Designing a nanobody against a ribbon-helix-helix protein

The target is a ribbon-helix-helix domain-containing protein from Alphaproteobacteria. The site is mostly helical, with a glutamate-rich stretch beside hydrophobic and basic residues.

Target sequence: MGGRPRPDGHDRAVSEPQKRSVKIAGHATSVTLEPEFWECLREMAAERGQSVNQMVAEIDCTREANLSSAIRVFVVNELKKKAAG

Starting nanobody: QVQLQESGGGLVQPGGSLRLSCAASGFTLSTYINSWVRQAPGEGREWVSSIFSSGSMIYYDDSVKGRFTIARDNVKNTLYLLMDSLKSDDTAVYYCTTIRLRRSRPGLAFVWGQGTQVTVSS

Predicted starting complex, target first:
Amino acid sequence: MGGRPRPDGHDRAVSEPQKRSVKIAGHATSVTLEPEFWECLREMAAERGQSVNQMVAEIDCTREANLSSAIRVFVVNELKKKAAG
Amino acid sequence: QVQLQESGGGLVQPGGSLRLSCAASGFTLSTYINSWVRQAPGEGREWVSSIFSSGSMIYYDDSVKGRFTIARDNVKNTLYLLMDSLKSDDTAVYYCTTIRLRRSRPGLAFVWGQGTQVTVSS
């Protein structure tokens, strides 16, 4: 049994994609996104008084691509809007 | 203490090239999403490009795709925009900006530089 020597956060794996389960219309769906995208979703949802599940459900309802791609496009477009003011 | 400072703008002929730099102080660029935004005279601000903390996730506006390259030097804590095949439509003040998470409340905050002028004219 080999143990890992440190539980300190890791710098090299910060951007690795993370798989999470999201509930859409009562069904669990797996979504894989980089940590920055998960963080952006969480903050954008909080600004609107929504959960991440609610925001993803809205994206899923209107998407024209697979869900992970649609989420990345949504995040980028929201960041464009915030930067443009 | 937290600051972004752009440089490298100037006057260039159509088809020319420039490299913009944005030096960050008081924080580490690679822990945030870094962007270039431009504003032409009399126009609103237009997003140009973003690079995420990993450095491998990079996005461009369609109008600059294939001509501009965003890059980050983590050792120098500096963001770059390499601009090739410049057109008159690229004339603008270029701003460096970084998105930060707020510590005490939900939401995203922006740190902005003061801008550097790029003028493309014959």

All structures and effects on binding here are computed predictions, not laboratory measurements. Numbering is sequential along each chain rather than by an antibody scheme, and residues belong to the nanobody unless marked as the target's. Each mutant is built from and compared with the best design so far, the incumbent.

1. Gly107Ser and Leu108Ile alter CDR3, where both old residues touch target Glu43 and the leucine also reaches target Glu47 and Lys82. With these swaps, predicted affinity stays about level, and the incumbent remains. Ser107 hydrogen-bonds to target Glu43, while Ile108 gains target Met44 but loses a backbone bond to Glu47, perhaps an even trade.

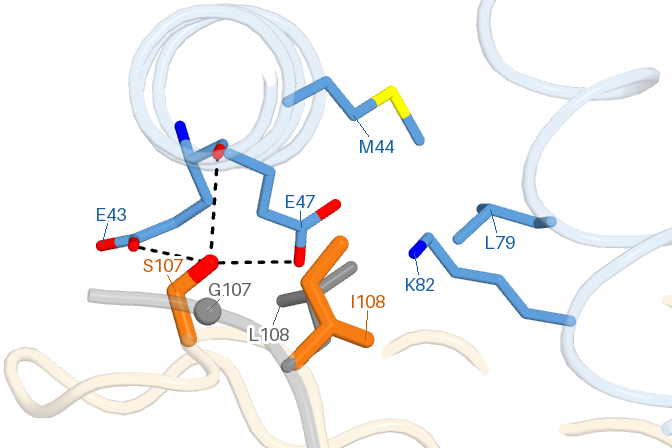
Leu108Ile and Gly107Ser, with old side chains gray, new ones orange, and target residues including Glu43, Met44 and Lys82 blue. Dashes in these pictures mark polar contacts in a single prediction; the text follows the consensus of the predictions, so the two can differ.

2. Phe52Ile, Ser53Tyr, Leu101Asn and Leu108Asn change CDR2 contacts with target Ser15, Glu36 and Phe37, and CDR3 contacts around target Glu43. The predicted effect is much weaker binding, so the mutant is dropped. No reliable pose emerges. Replacing two packing leucines with polar asparagines may contribute, but no swap can be singled out.

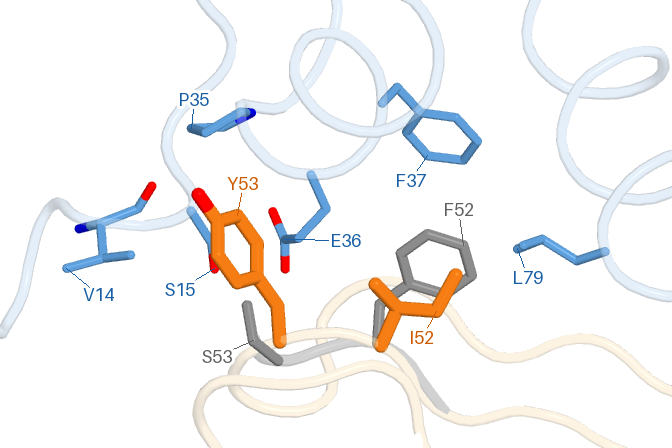
Ser53Tyr and Phe52Ile, laid onto the earlier pose beside target Ser15, Glu36 and Phe37.

3. Ser53Gly, Tyr59Phe, Gly107Leu and Leu108Phe replace residues touching target Ser15, Glu36, Val76 and Glu43, among others. The modelled complex seems about as tightly bound, and the incumbent stays. In a shifted pose, Phe108 reaches target Met44 and Leu79, while Gly53 loses the serine's hydrogen bonds. Extra packing may offset that loss.

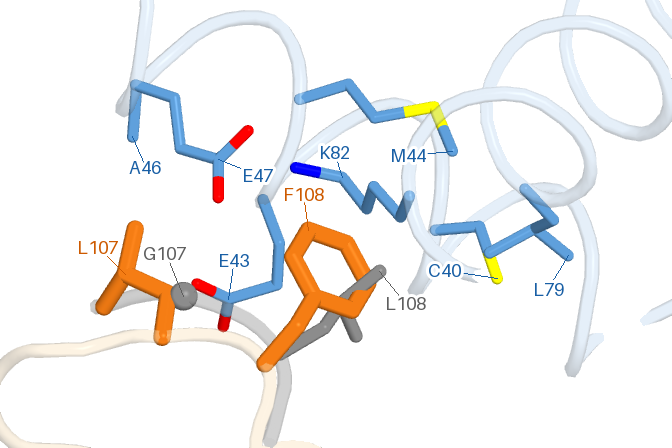
Leu108Phe and Gly107Leu near target Glu43, Met44, Glu47 and Leu79.

4. Thr31Gln changes a CDR1 residue with no steady contact, and Leu101Pro one lying against target Glu39 and Glu43. The computed outcome is positive for binding, making this the incumbent. Pro101 keeps both contacts, Ile33 gains target Glu36, and Leu108 trades its bond to target Glu47 for packing against Met44. Proline restricts the backbone and may steady CDR3, though the swaps are not separated.

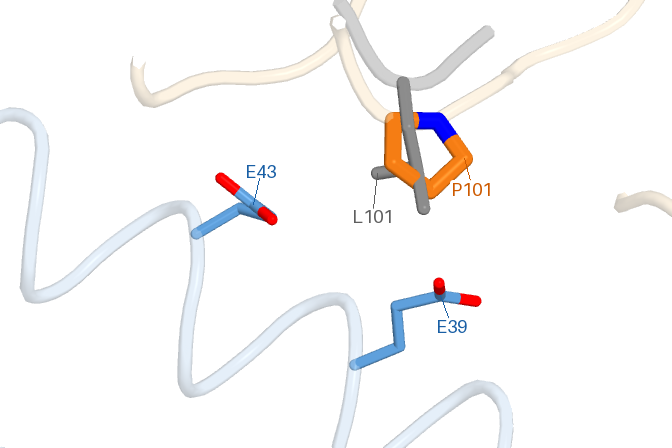
Leu101Pro beside target Glu39 and Glu43.

5. Phe52Trp enlarges a ring resting on target Glu36, Phe37 and Val76. With this swap, affinity is predicted to decrease, so phenylalanine stays. The pose moves, Trp52 exchanges target Val76 for Leu79, and Ile33, Pro101 and Leu108 each lose a contact. In these surroundings, the larger ring seems to disturb packing elsewhere.

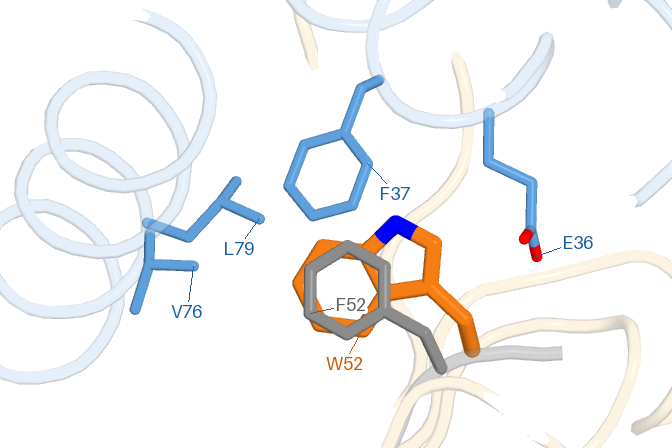
Phe52Trp among target Glu36, Phe37, Val76 and Leu79.

6. Gln31Ser and Ala109Thr change residues without steady contacts, while Ile99Val and Pro101Leu change those touching target Leu79, Glu39 and Glu43. The expected effect is weaker binding, and none is kept. Val99 only grazes target Leu79, and Leu101 has no steady partner. A shorter side chain and a looser loop could both contribute.

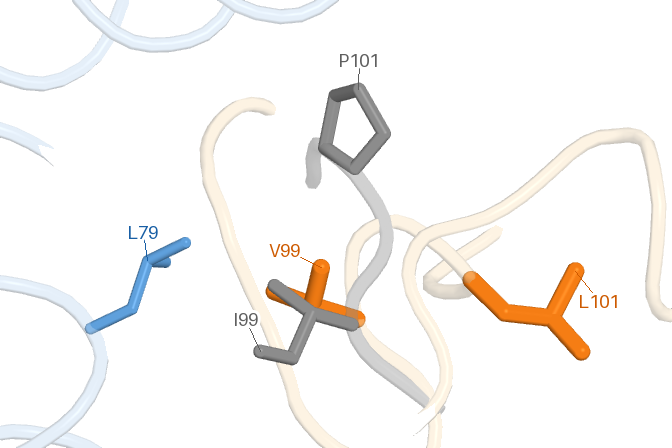
Pro101Leu and Ile99Val near target Leu79, with the old binder laid onto the new pose.

7. Gln31Val changes a residue with no steady partner, and Gly107Arg one whose backbone bonds to target Glu43. The modelled complex seems far more loosely bound, so the incumbent holds. Arg107 lies against target Glu43, Ala46 and Glu47 without that bond, the pose shifts, and Pro106 loses target Ala46. Either swap, or their combination, could be responsible.

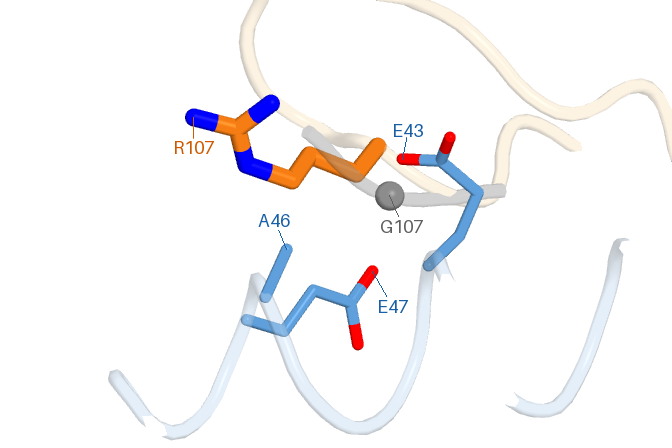
Gly107Arg beside target Glu43, Ala46 and Glu47.

8. Phe52Trp, beside target Phe37, comes with Phe110Leu, at a CDR3 position against target Lys82 and Ala83. The computed outcome is negative for binding, and the pair is discarded. Leu110 retains both contacts and Trp52 adds target Leu79, but Ile33 again loses target Glu36. The larger ring may still fit awkwardly.

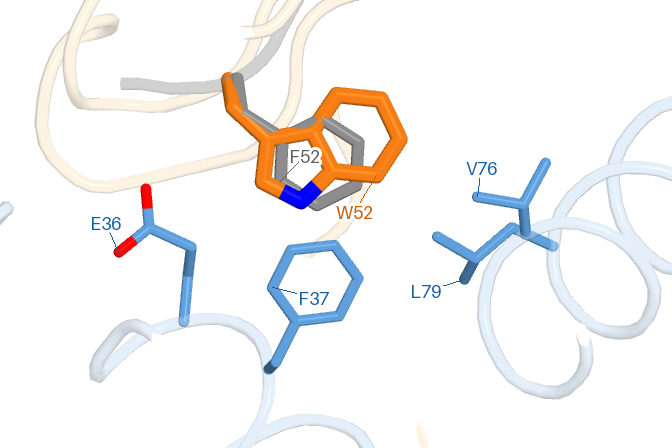
Phe52Trp with target Glu36, Phe37, Val76 and Leu79.

9. Tyr32His alters a CDR1 residue that makes no lasting contact. Predicted affinity stays put, as does the incumbent. Histidine finds no partner either, which probably explains the indifference.

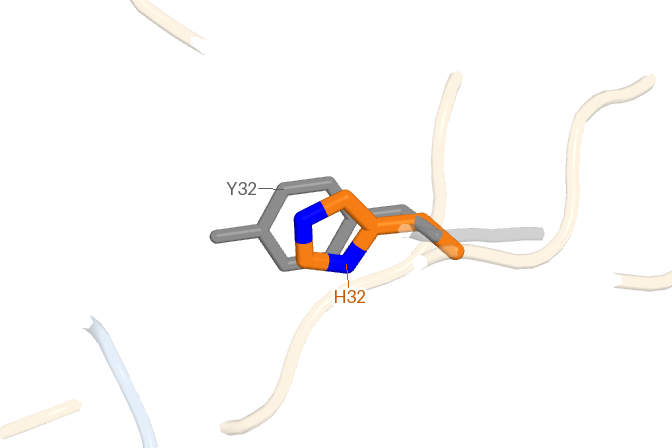
Tyr32His, with no target residue close enough to draw.

10. Phe52Trp and Phe110Leu return alongside Ser56Gly, at a CDR2 position without steady contacts, and Ile99Leu, against target Leu79. The predicted effect is much stronger binding, and all four enter the incumbent. In a new pose, Trp52 hydrogen-bonds to target Glu34 and packs against Glu36, Phe37, Arg72 and Val76. Nanobody Ile33 gains target Phe37 and Leu79, and framework Val37 gains target Ala83, while the binder's Met57 loses its contacts. Only Ser56Gly and Ile99Leu distinguish this from mutant 8, so one or both make the difference. Perhaps glycine's flexibility lets tryptophan settle with its ring NH facing the glutamate.

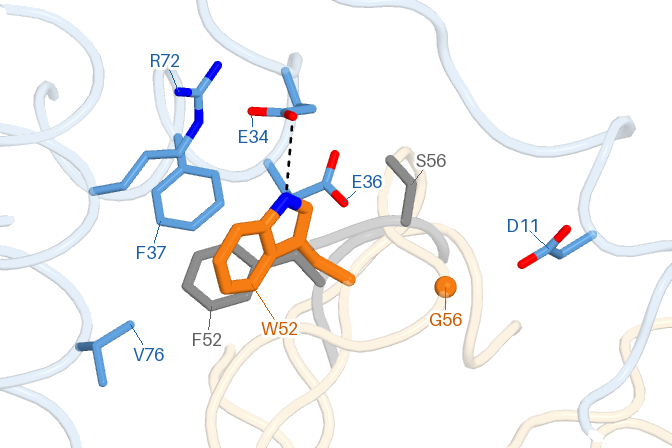
Phe52Trp and Ser56Gly near target Glu34, Phe37 and Arg72, with the old binder laid onto the new pose.

11. Gln31Glu changes a residue brushing target Glu36, and Trp52Leu removes the ring bonded to target Glu34. The modelled complex seems more loosely bound, so neither is kept. Leu52 retains only target Phe37, while the new Glu31 still brushes target Glu36. Lost ring contacts are a plausible cause, and neighbouring negative charges may add to it.

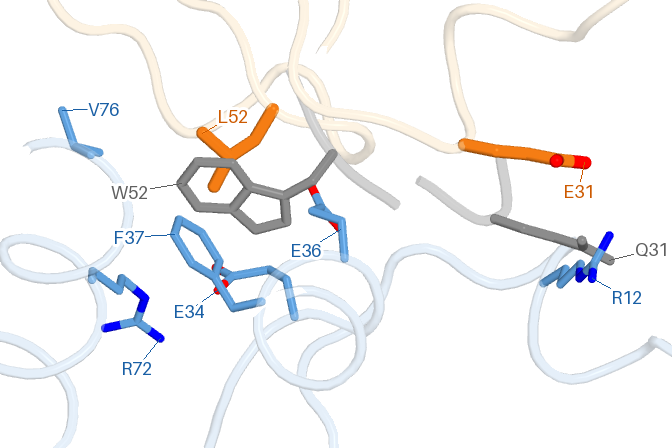
Trp52Leu and Gln31Glu near target Glu34, Glu36, Phe37 and Arg72.

12. Ile58Ala trims a CDR2 residue with no steady hold on the target. The computed outcome is positive for binding, giving a new incumbent. Alanine makes no steady contact either, so the contacts do not explain the gain.

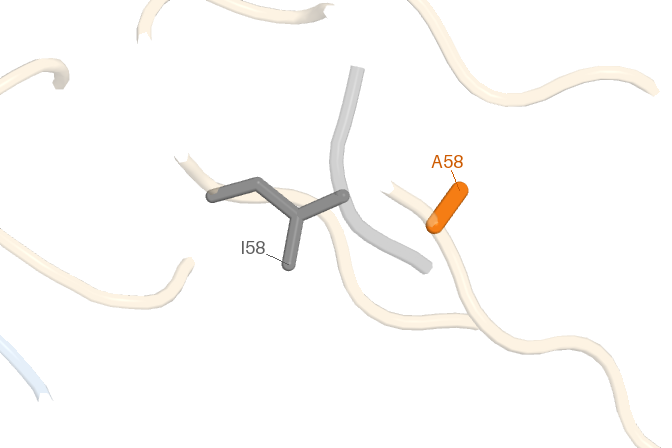
Ile58Ala, with no target residue near enough to show.

13. Ser35Val changes a CDR1 residue grazing target Leu79, and Gly107Leu the glycine bonded to target Glu43. With both, affinity is expected to fall sharply, and the incumbent stays. There is no dependable pose to interpret. Leu107 was tolerated in mutant 3, so Val35 or the changed surroundings may matter.

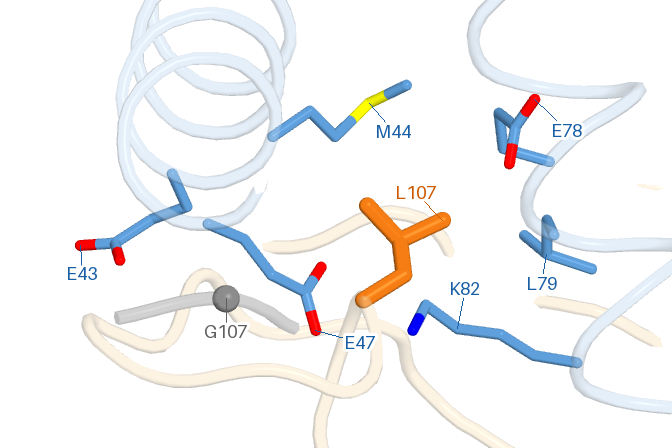
Gly107Leu, laid onto the earlier pose near target Glu43, Met44 and Glu47.

14. Tyr32His, Trp52Phe, Arg102Ser and Leu110Phe span all three loops. Tyr32 skims target Glu36 and Glu39; Trp52 bonds to target Glu34; Arg102 forms a salt bridge with target Glu47; and Leu110 touches target Lys82 and Ala83. The predicted effect is much weaker binding, so all are dropped. Phe110 keeps its contacts, but the hydrogen bond and salt bridge vanish, plausibly loosening both ends of the acidic stretch.

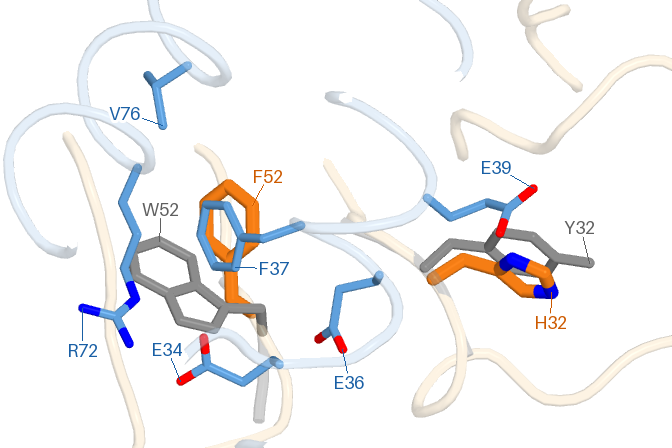
Trp52Phe and Tyr32His near target Glu34, Glu36, Phe37 and Glu39.

15. Tyr32His now comes alone, replacing the ring that skims target Glu36 and Glu39. The modelled complex seems about as tightly bound, and tyrosine stays. Histidine makes the same faint contacts, suggesting that the other swaps drive mutant 14's decline.

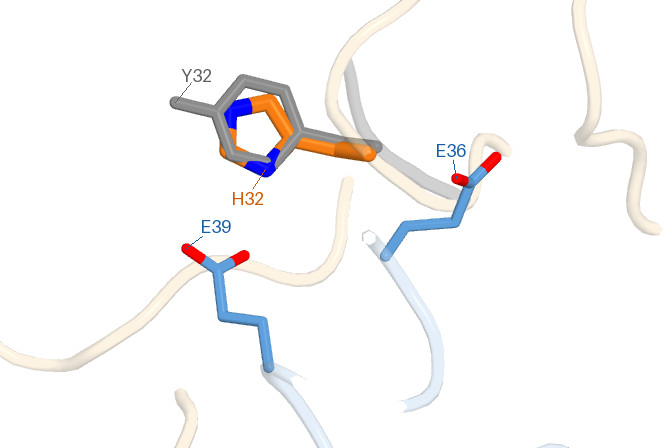
Tyr32His beside target Glu36 and Glu39.

16. Gln31Thr, Trp52Phe, Pro101Leu and Arg102Ser replace residues lying along the target's acidic stretch, from Glu34 to Glu47. The computed outcome is strongly negative for binding, and the incumbent holds. The pose shifts, and the hydrogen bond to target Glu34, the salt bridge to target Glu47 and Gly107's bond to target Glu43 all disappear. Those losses probably add up.

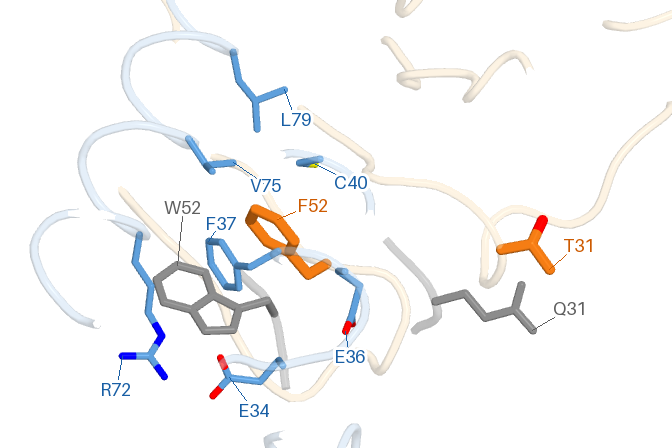
Trp52Phe and Gln31Thr near target Glu34, Glu36, Phe37 and Leu79.

17. Gln31Tyr replaces a residue in light contact with target Val14, Glu36 and Glu39. With this swap, predicted affinity hardly moves, so glutamine stays. Tyr31 hydrogen-bonds to the backbone of target Asp8 and Gly9 and also engages target Arg12. That terminal segment may be flexible, so the cost of ordering it could cancel the gain.

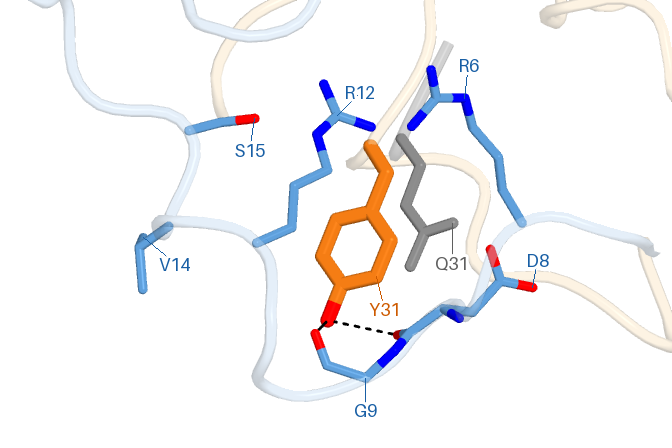
Gln31Tyr near target Asp8, Gly9 and Arg12.

18. Gly107Arg alone replaces the glycine whose backbone bonds to target Glu43. Binding is predicted to stay about the same, and the incumbent remains. Arg107 forms a salt bridge with target Glu43, but Arg102 loses its own with target Glu47, and Pro106 loses target Ala46. The new contacts seem merely to replace the old.

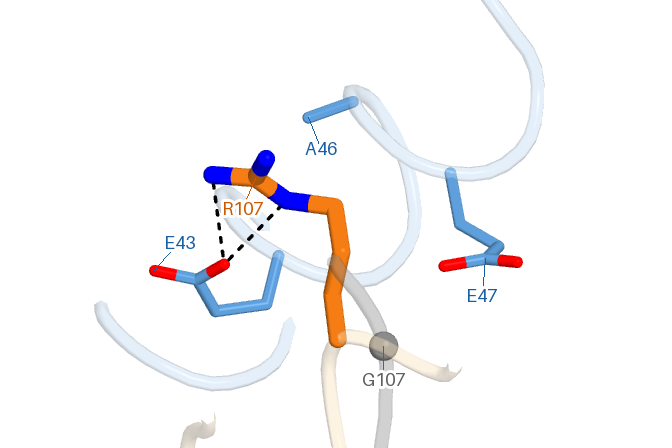
Gly107Arg with target Glu43, Ala46 and Glu47.

The best design is mutant 12, predicted to bind far better than the start. It carries Thr31Gln, Phe52Trp, Ser56Gly, Ile58Ala, Ile99Leu, Leu101Pro and Phe110Leu.

Final nanobody: QVQLQESGGGLVQPGGSLRLSCAASGFTLSQYINSWVRQAPGEGREWVSSIWSSGGMAYYDDSVKGRFTIARDNVKNTLYLLMDSLKSDDTAVYYCTTLRPRRSRPGLALVWGQGTQVTVSS

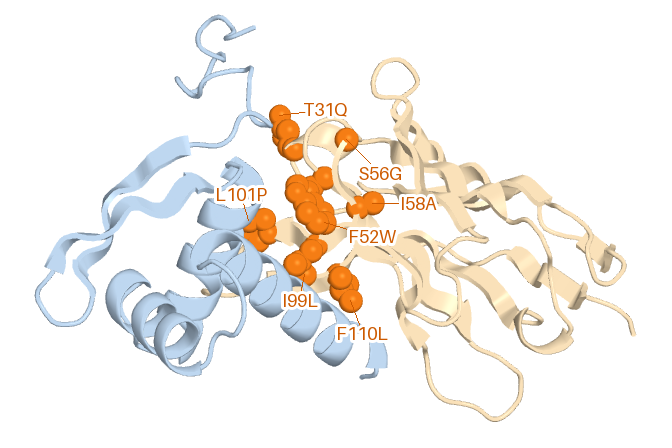
The whole final complex, with the target pale blue, the binder pale orange, and side chains that differ from the start as orange spheres.

Against this target, the predictions favor hydrophobic packing combined with polar partners for the glutamates. Tryptophan at position 52 supplies both, covering target Phe37 and bonding to target Glu34, but it is favored only in designs that also carry Gly56 and Leu99. Further along, Pro101 rests on target Glu39 and Glu43, and the binder's Arg102 pairs with target Glu47, though neither was tested alone. Leucines at 99, 108 and 110 cover target Cys40, Met44, Leu79 and Ala83, while nanobody Trp47 and Tyr59 meet target Val76. Alanine is preferred to isoleucine at 58, for reasons the contacts leave open.

The predictions disfavor combinations that shrink a settled Trp52, remove Pro101 or Arg102, or make the packing leucines polar. Larger side chains at 107 bring no gain over glycine, and neither do histidine at 32 or extra contacts with the target's N-terminal segment.